# Designing a minibinder against a Planctomycetales universal stress protein

A tryptophan on one of the target's helices was the most distinctive residue of this site, which extended across neighbouring strands bearing both hydrophobic and charged side chains. The target was a universal stress protein from a Planctomycetales bacterium, and the binder had 78 residues. All structures and binding outcomes here came from a model; none was measured.

Target sequence: MVNESSKSPDVHRPVTQVLFPTDLSSSSQLAFPEAERFAKALGARLIVLYVAPPPDYWSTGGEPVELDPETVAALRAVRPVSSDVPVEHVTHIGLAGEVICWVAQELDCDLIVMSTHGHSGLKHLLFGSVAEYVIRHARCPVTTVRQHAADEKRLPEPQVYQRMPPII

Starting binder: GPYPNFSAEVNLFIEKDGDIEASKEFLKRVVRRQLKKKNVDASEEEIDSFVDYLIENEGPYSLSQLAEEFLIFREENQ

Modelled complex:
Amino acid sequence: MVNESSKSPDVHRPVTQVLFPTDLSSSSQLAFPEAERFAKALGARLIVLYVAPPPDYWSTGGEPVELDPETVAALRAVRPVSSDVPVEHVTHIGLAGEVICWVAQELDCDLIVMSTHGHSGLKHLLFGSVAEYVIRHARCPVTTVRQHAADEKRLPEPQVYQRMPPII
Amino acid sequence: GPYPNFSAEVNLFIEKDGDIEASKEFLKRVVRRQLKKKNVDASEEEIDSFVDYLIENEGPYSLSQLAEEFLIFREENQ
């Protein structure tokens, strides 16, 4: 029987469901090949989540907001190339970071694979606000995928500081 | 002003063109969880029948309403 412990029992849980959140931007979609690779390697299902921004209530006249058919079609087109990776598609309206963490909990996701940036990402040196929130609050491991510029240069060799001899 | 007040709803889309058996297993897991949260007892046969109904009727389905939809389904299919 599993007991409550101060240790991290989650380190031994099998990964059976991988969550891939996207805002359907090219930036957010760059992480999908990695999400598929993890799901295939682990024998896991992919859950593709689109988080729609909260509507401007006054602009809708108070009516419930439905996703337009083009958005639903674009979401459902996000699917694995490999036929042996099952996929499910889910939508939610709200603040992306909060939604991603909540959906991961509610659907029993074991791993989140996402881009560091989406539609309104900052410079590549920082996480986007959504990725930062998810990293801080998710109850499961989070893998982030950074976008690479086509002209990125190789990193320079780090300078090595040698230990100074003891001073007598 | 204050933020507009919207209820958070997860909508599930049915994957008819994919692996139907994998989609059934996913939906059963989701339904079981939602029924347990609402303290609704159900047999695995009832859950399986309800999931077949969800797939046949294509959705999308709201996660938060699944337990209520199940109770309606069960009453209509005694």

Initially, binder Asn11 and Phe13 paired backbone to backbone with target Thr91 and His89, while binder Val10 lay near target Trp102. The binder's first helix set Phe26 against target Ile47 and formed salt bridges to target Glu106 and Asp108. Each variant carried substitutions in the binder and was compared with the incumbent, the best design up to that point.

## Gln34→Met

Gln34→Met was predicted to bind much more weakly. Gln34, in the binder's first helix, had only grazed target Glu106, yet with methionine the model could not place the binder reliably. So faint a contact did not explain so large a loss.

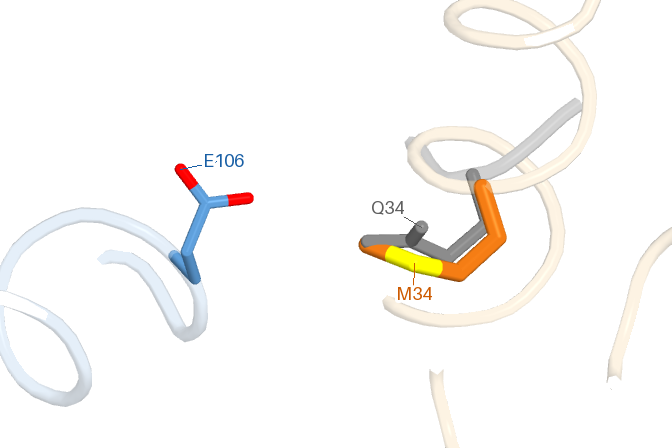
Gln34→Met beside target Glu106, with the old side chain gray, the new one orange and target residues blue. These views use one predicted model apiece and draw its polar contacts as dashes; the text follows the consensus of the predictions, so the two can differ.

## Phe6→Met

Predicted binding was essentially unchanged with Phe6→Met. In the binder's N-terminal loop, the ring had rested on target Pro55, whereas methionine just brushed target Tyr57. That ring contact appeared dispensable, but the starting design remained the incumbent.

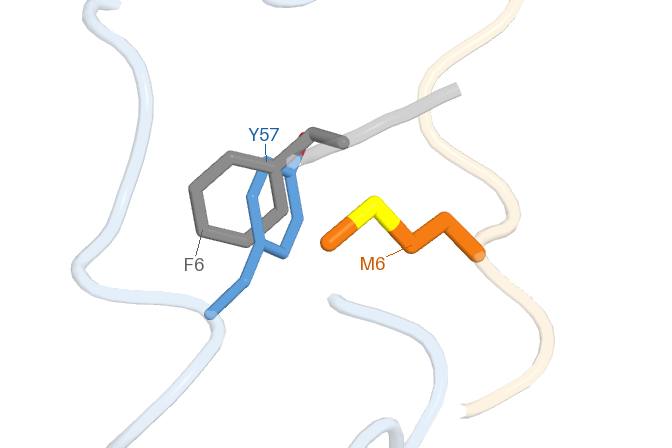
Phe6→Met near target Tyr57, with the old binder laid onto the new pose.

## Ile14→Trp/Phe26→Asp

With Ile14→Trp/Phe26→Asp, predicted binding was far weaker, and no dependable complex emerged. Binder Ile14, just past the strand, had hydrogen-bonded through its backbone to target Arg76. Phe26 had covered target Arg45, Ile47 and Glu88. Aspartate would remove that cover and put like charges together at Glu88, though the bulky tryptophan could also have contributed.

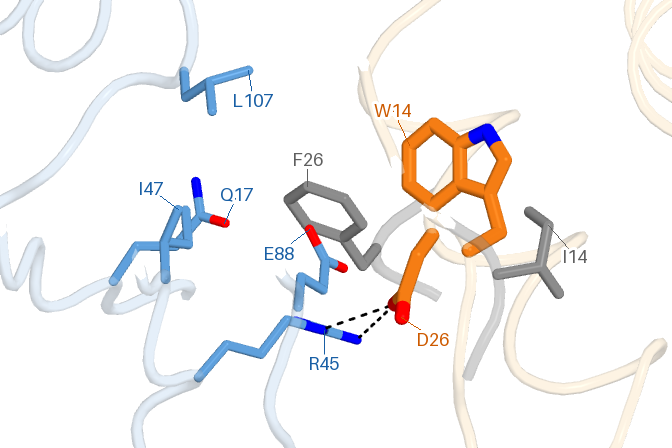
Phe26→Asp, made with Ile14→Trp, shown with target Arg45, Ile47 and Glu88.

## Glu9→Gly/Leu12→Ile

Glu9→Gly/Leu12→Ile was predicted to bind more tightly and became the incumbent. Binder loop position 9 still skimmed target Thr91 and His92, and strand position 12 still leaned on target Val90. Elsewhere, binder Leu63 gained contact with target Trp102. Glycine may have eased the approach to the strand, and β-branched isoleucine generally suits strands, but their effects could not be separated.

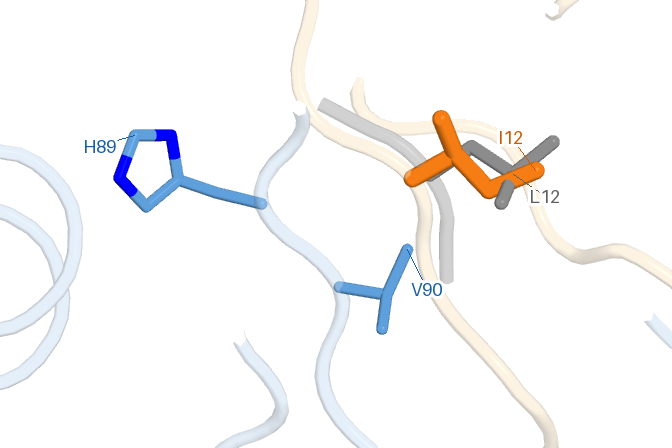
Leu12→Ile beside target His89 and Val90.

## Gln34→Tyr

Gln34→Tyr weakened predicted binding. Tyrosine turned the faint contact with target Glu106 into a hydrogen bond, but binder Ile12 left target Val90, and binder Leu63 left target Trp102 and Leu107. The new bond apparently did not repay the lost hydrophobic packing.

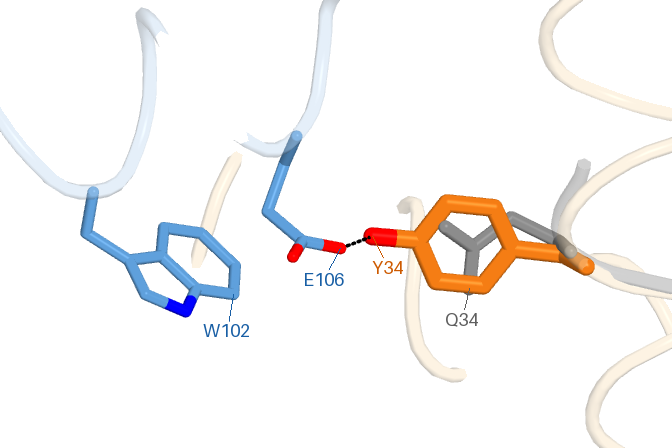
Gln34→Tyr with target Trp102 and Glu106.

## Phe26→Arg

The Phe26→Arg variant was predicted to bind far more weakly. The helical phenylalanine had lain across target Arg45, Ile47 and Glu88; arginine left the binder without a credible placement. Although it might have paired with Glu88, it would also face Arg45 and cover Ile47 poorly. Together with the aspartate variant, this suggested a need for an uncharged, hydrophobic surface.

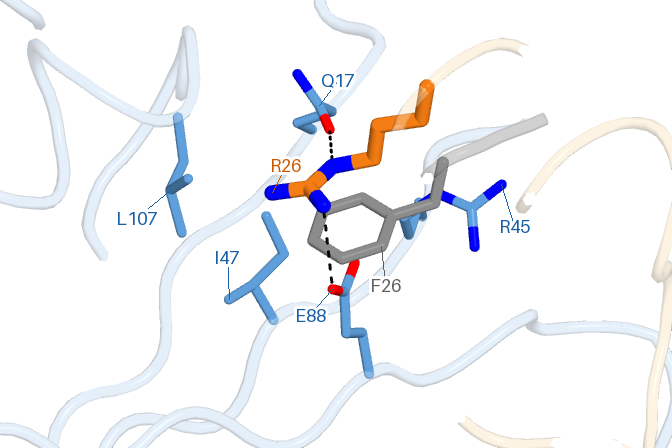
Phe26→Arg among target Gln17, Arg45, Ile47, Glu88 and Leu107.

## Ala8→Ile/Arg29→Asp

Predicted binding was weaker for Ala8→Ile/Arg29→Asp. Binder Ala8, in the loop, had lightly touched target His92 and Ile93, while isoleucine held no lasting contact. On the helix, Arg29 had rested against target Gln17, close to the like charge of target Arg45. Aspartate formed a salt bridge with Arg45, but binder Ala22 lost its backbone hydrogen bond to that residue. Fixing an apparent repulsion was not enough in this pairing.

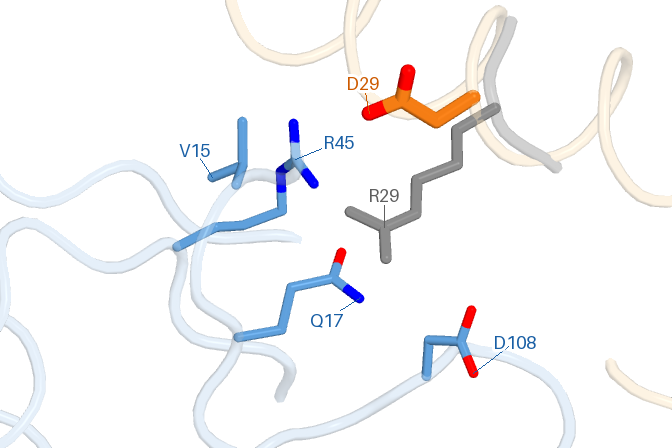
Arg29→Asp with target Val15, Gln17, Arg45 and Asp108.

## Pro2→Val

Pro2→Val made no appreciable difference to predicted binding and was not kept. Near the binder's N-terminus, proline had lacked a persistent partner, and valine merely grazed target Glu66. Binder Leu63 lost contact with target Trp102 at no evident cost.

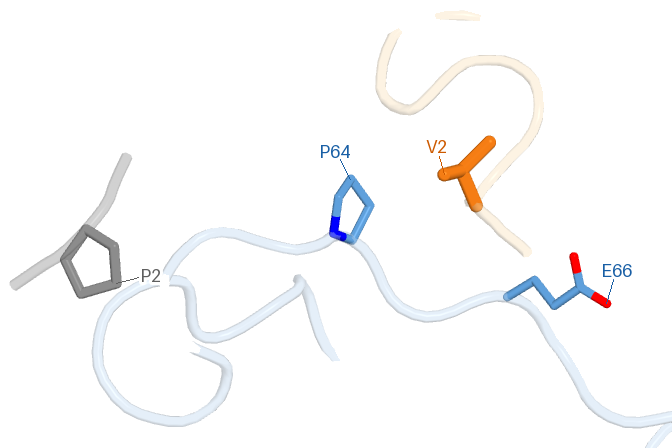
Pro2→Val near target Pro64 and Glu66, with the old binder laid onto the new pose.

## Ala8→Leu/Ser23→Ala

Ala8→Leu/Ser23→Ala was predicted to bind more weakly. Like isoleucine, leucine gave up the alanine's light contact with target His92 and Ile93. In the first helix, removing the Ser23 hydroxyl eliminated a hydrogen bond to target Glu88. Binder Ile12 and Leu63 also came away from target Val90 and Leu107, respectively. Either substitution could have been responsible.

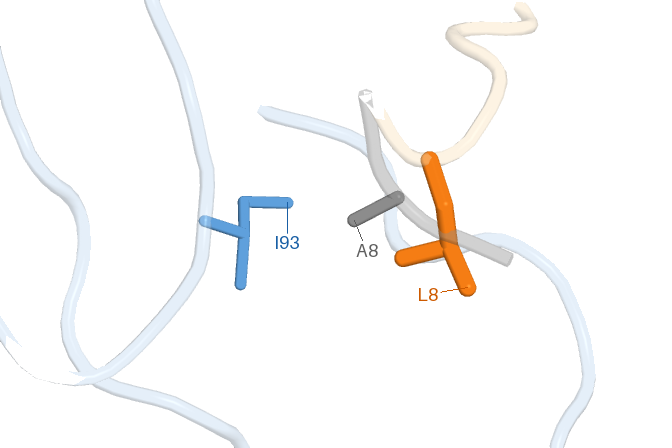
Ala8→Leu beside target Ile93.

## Val30→Leu

Val30→Leu gave stronger predicted binding and became the new incumbent. From the binder's first helix, valine had scarcely reached target Leu107, whereas leucine settled against it. The extra hydrophobic reach, and perhaps leucine's greater preference for helices, plausibly explained the gain. Binder Ala8 also acquired a backbone hydrogen bond to target His92, although binder Val10 and Leu63 lost contact with target Trp102.

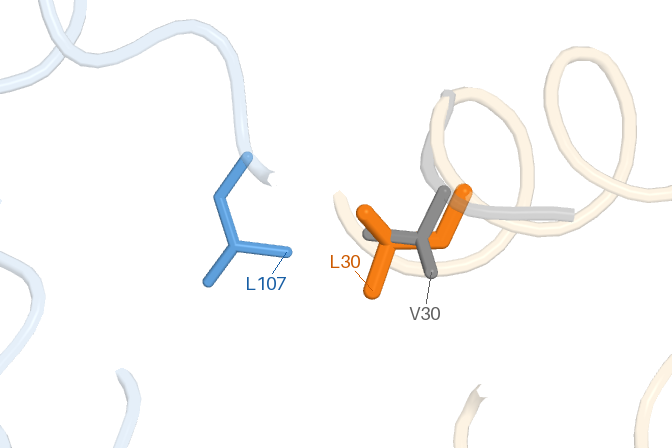
Val30→Leu beside target Leu107.

## Ala8→Gly/Arg29→Gln

For Ala8→Gly/Arg29→Gln, predicted binding was weaker. In this incumbent, binder Ala8 contacted target Trp58 and made backbone hydrogen bonds to target His92 and Ile93; glycine kept only a slight touch on His92. Glutamine removed the like charge near target Arg45 but sacrificed Arg29's salt bridge to target Asp108. A looser loop, the missing charge pair or both may have mattered.

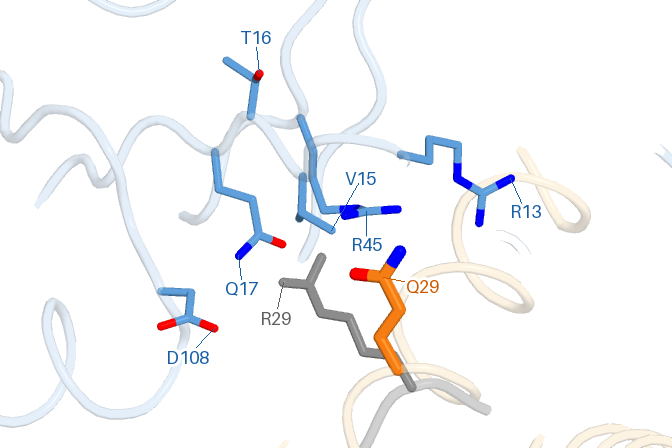
Arg29→Gln with target Val15, Arg45 and Asp108.

## Gly9→Arg

Gly9→Arg was predicted to bind much more weakly. Glycine had skimmed target Thr91 and His92, and arginine added only glancing contacts with target Pro64 and Ile93. Meanwhile, binder Ala8 lost its backbone pairing with Ile93, and binder Ile12 left target Val90. The loop probably sat better with a small, flexible residue here.

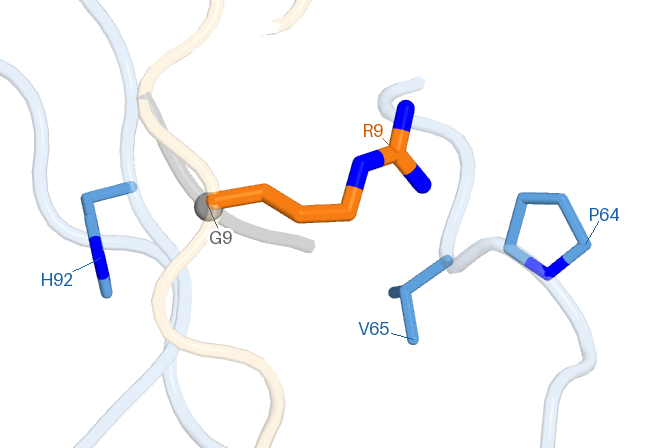
Gly9→Arg near target Pro64, Val65 and His92.

## Glu15→Leu

Predicted binding became far weaker with Glu15→Leu. In the loop after the binder's strand, glutamate had formed salt bridges with target Arg76 and Arg79. Leucine lay against Arg76 and His89 but could not balance the positive charge. Binder Asp17 picked up a salt bridge to Arg79, seemingly a poor replacement, and binder Phe26 lost contact with target Ile47.

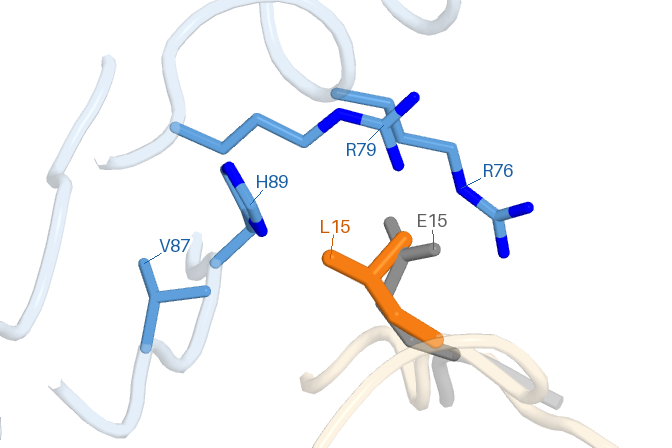
Glu15→Leu with target Arg76, Arg79, Val87 and His89.

## Leu63→Phe

The Leu63→Phe variant was predicted to bind far more weakly. From the binder's third helix, leucine had just reached target Glu106 and Leu107, and phenylalanine pressed against both. However, binder Ala8 lost its backbone bonds to target His92 and Ile93, and binder Ile12 left target Val90. The ring may have shifted the binder, improving local contact at the expense of the loop and strand.

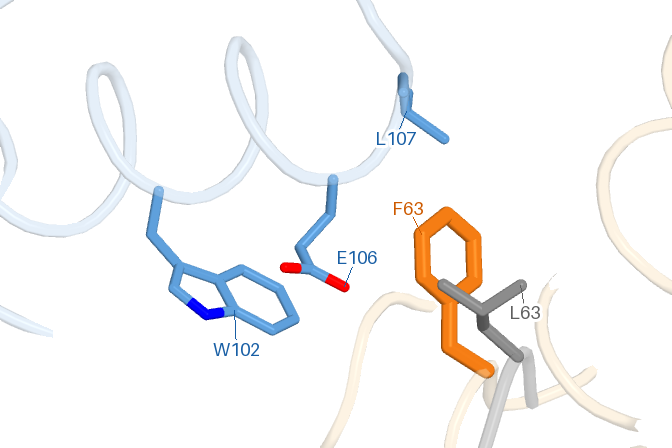
Leu63→Phe with target Trp102, Glu106 and Leu107.

## Ser7→Gly/Leu30→Phe

Ser7→Gly/Leu30→Phe led to weaker predicted binding. Binder loop position 7 lost its marginal contact with target Ile93, while Phe30 met target Leu107 as leucine had. Binder Ala8 again lost its backbone bonds to His92 and Ile93. Added loop flexibility or an oversized helix side chain could have caused this.

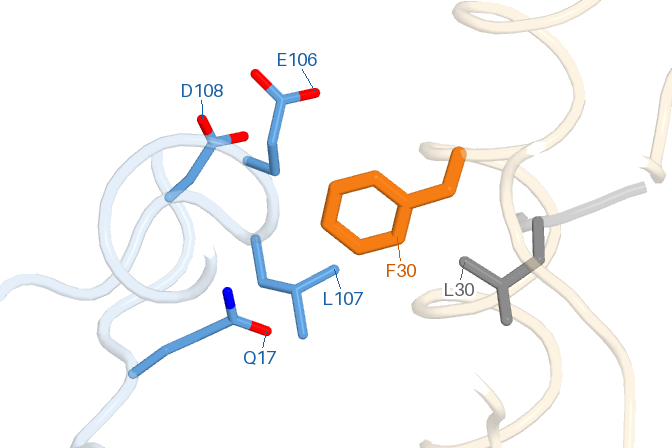
Leu30→Phe with target Gln17, Glu106, Leu107 and Asp108.

## Val10→Leu

Val10→Leu was predicted to bind more tightly and took over as the incumbent. Just before the binder's strand, valine had rested only on target Val90. Leucine kept that contact and reached target His92, Val103 and Leu107, apparently filling a largely hydrophobic recess between strand and helix. Binder Phe13 also gained contact with target Arg76.

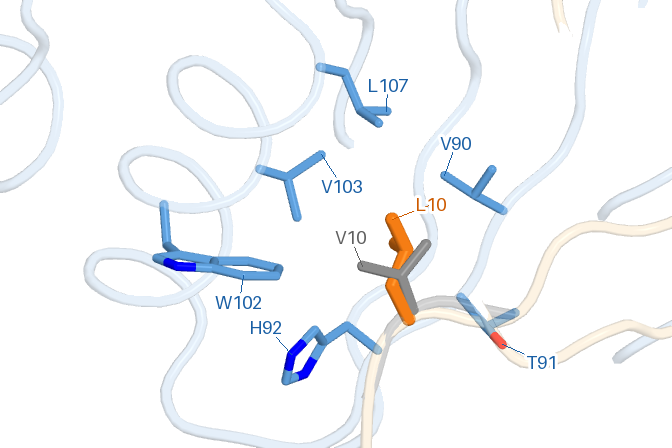
Val10→Leu among target Val90, His92, Trp102, Val103 and Leu107.

## Leu10→Glu

With Leu10→Glu, predicted binding was much weaker. Glutamate stayed against target His92 but abandoned Val90, Val103 and Leu107. The binder's N-terminal loop also lost contacts with target Glu66, Leu67 and Val72. A carboxylate was probably too costly to strip of water in such nonpolar surroundings.

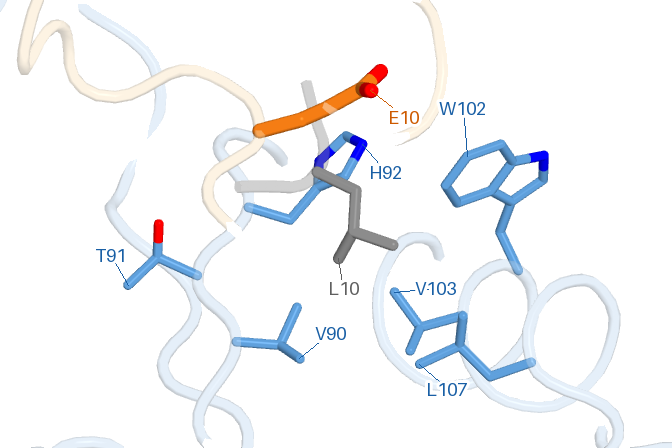
Leu10→Glu among target Val90, His92, Trp102, Val103 and Leu107.

## The resulting design and what the predictions favored

The best design carried Glu9→Gly/Val10→Leu/Leu12→Ile/Val30→Leu. It was predicted to bind much more tightly than the starting binder, with a confidently modelled interface.

Final binder: GPYPNFSAGLNIFIEKDGDIEASKEFLKRLVRRQLKKKNVDASEEEIDSFVDYLIENEGPYSLSQLAEEFLIFREENQ

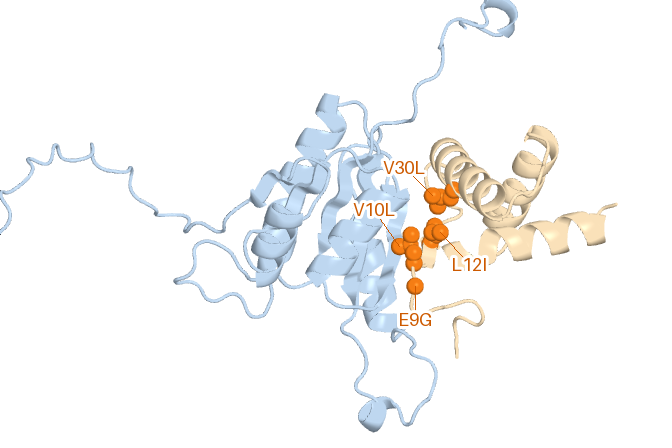
The whole final complex, with the target pale blue, the binder pale orange and the substituted side chains as orange spheres.

The predictions favored a binder strand paired with target His89 and Thr91 through Phe13 and Asn11, with Ala8 extending the backbone bonding to His92 and Ile93. Gly9 and Ile12 helped as a pair. Leucine suited binder position 10, filling the recess at target Val90, Val103 and Leu107. It also suited position 30, although that residue's contact with Leu107 was not prominent in the final model. Binder Phe26 supplied hydrophobic cover over target Ile47.

Around this core, the predictions favored an acidic residue at binder position 15, facing target Arg76 and Arg79. Binder Arg29, Arg33 and Lys37 complemented target Asp108 and Glu106, while Ser23 hydrogen-bonded to target Glu88. Support for keeping Ala8, Ser23 and Arg29 came only from paired substitutions, and Arg33 and Lys37 were never varied.

The changes to avoid, by these predictions, were charge at binder positions 10 and 26, arginine at 9, loss of the acid at 15, phenylalanine at 63, and methionine or tyrosine at 34. Extra contact tended to pay only when the binder's loop and strand stayed seated on the target.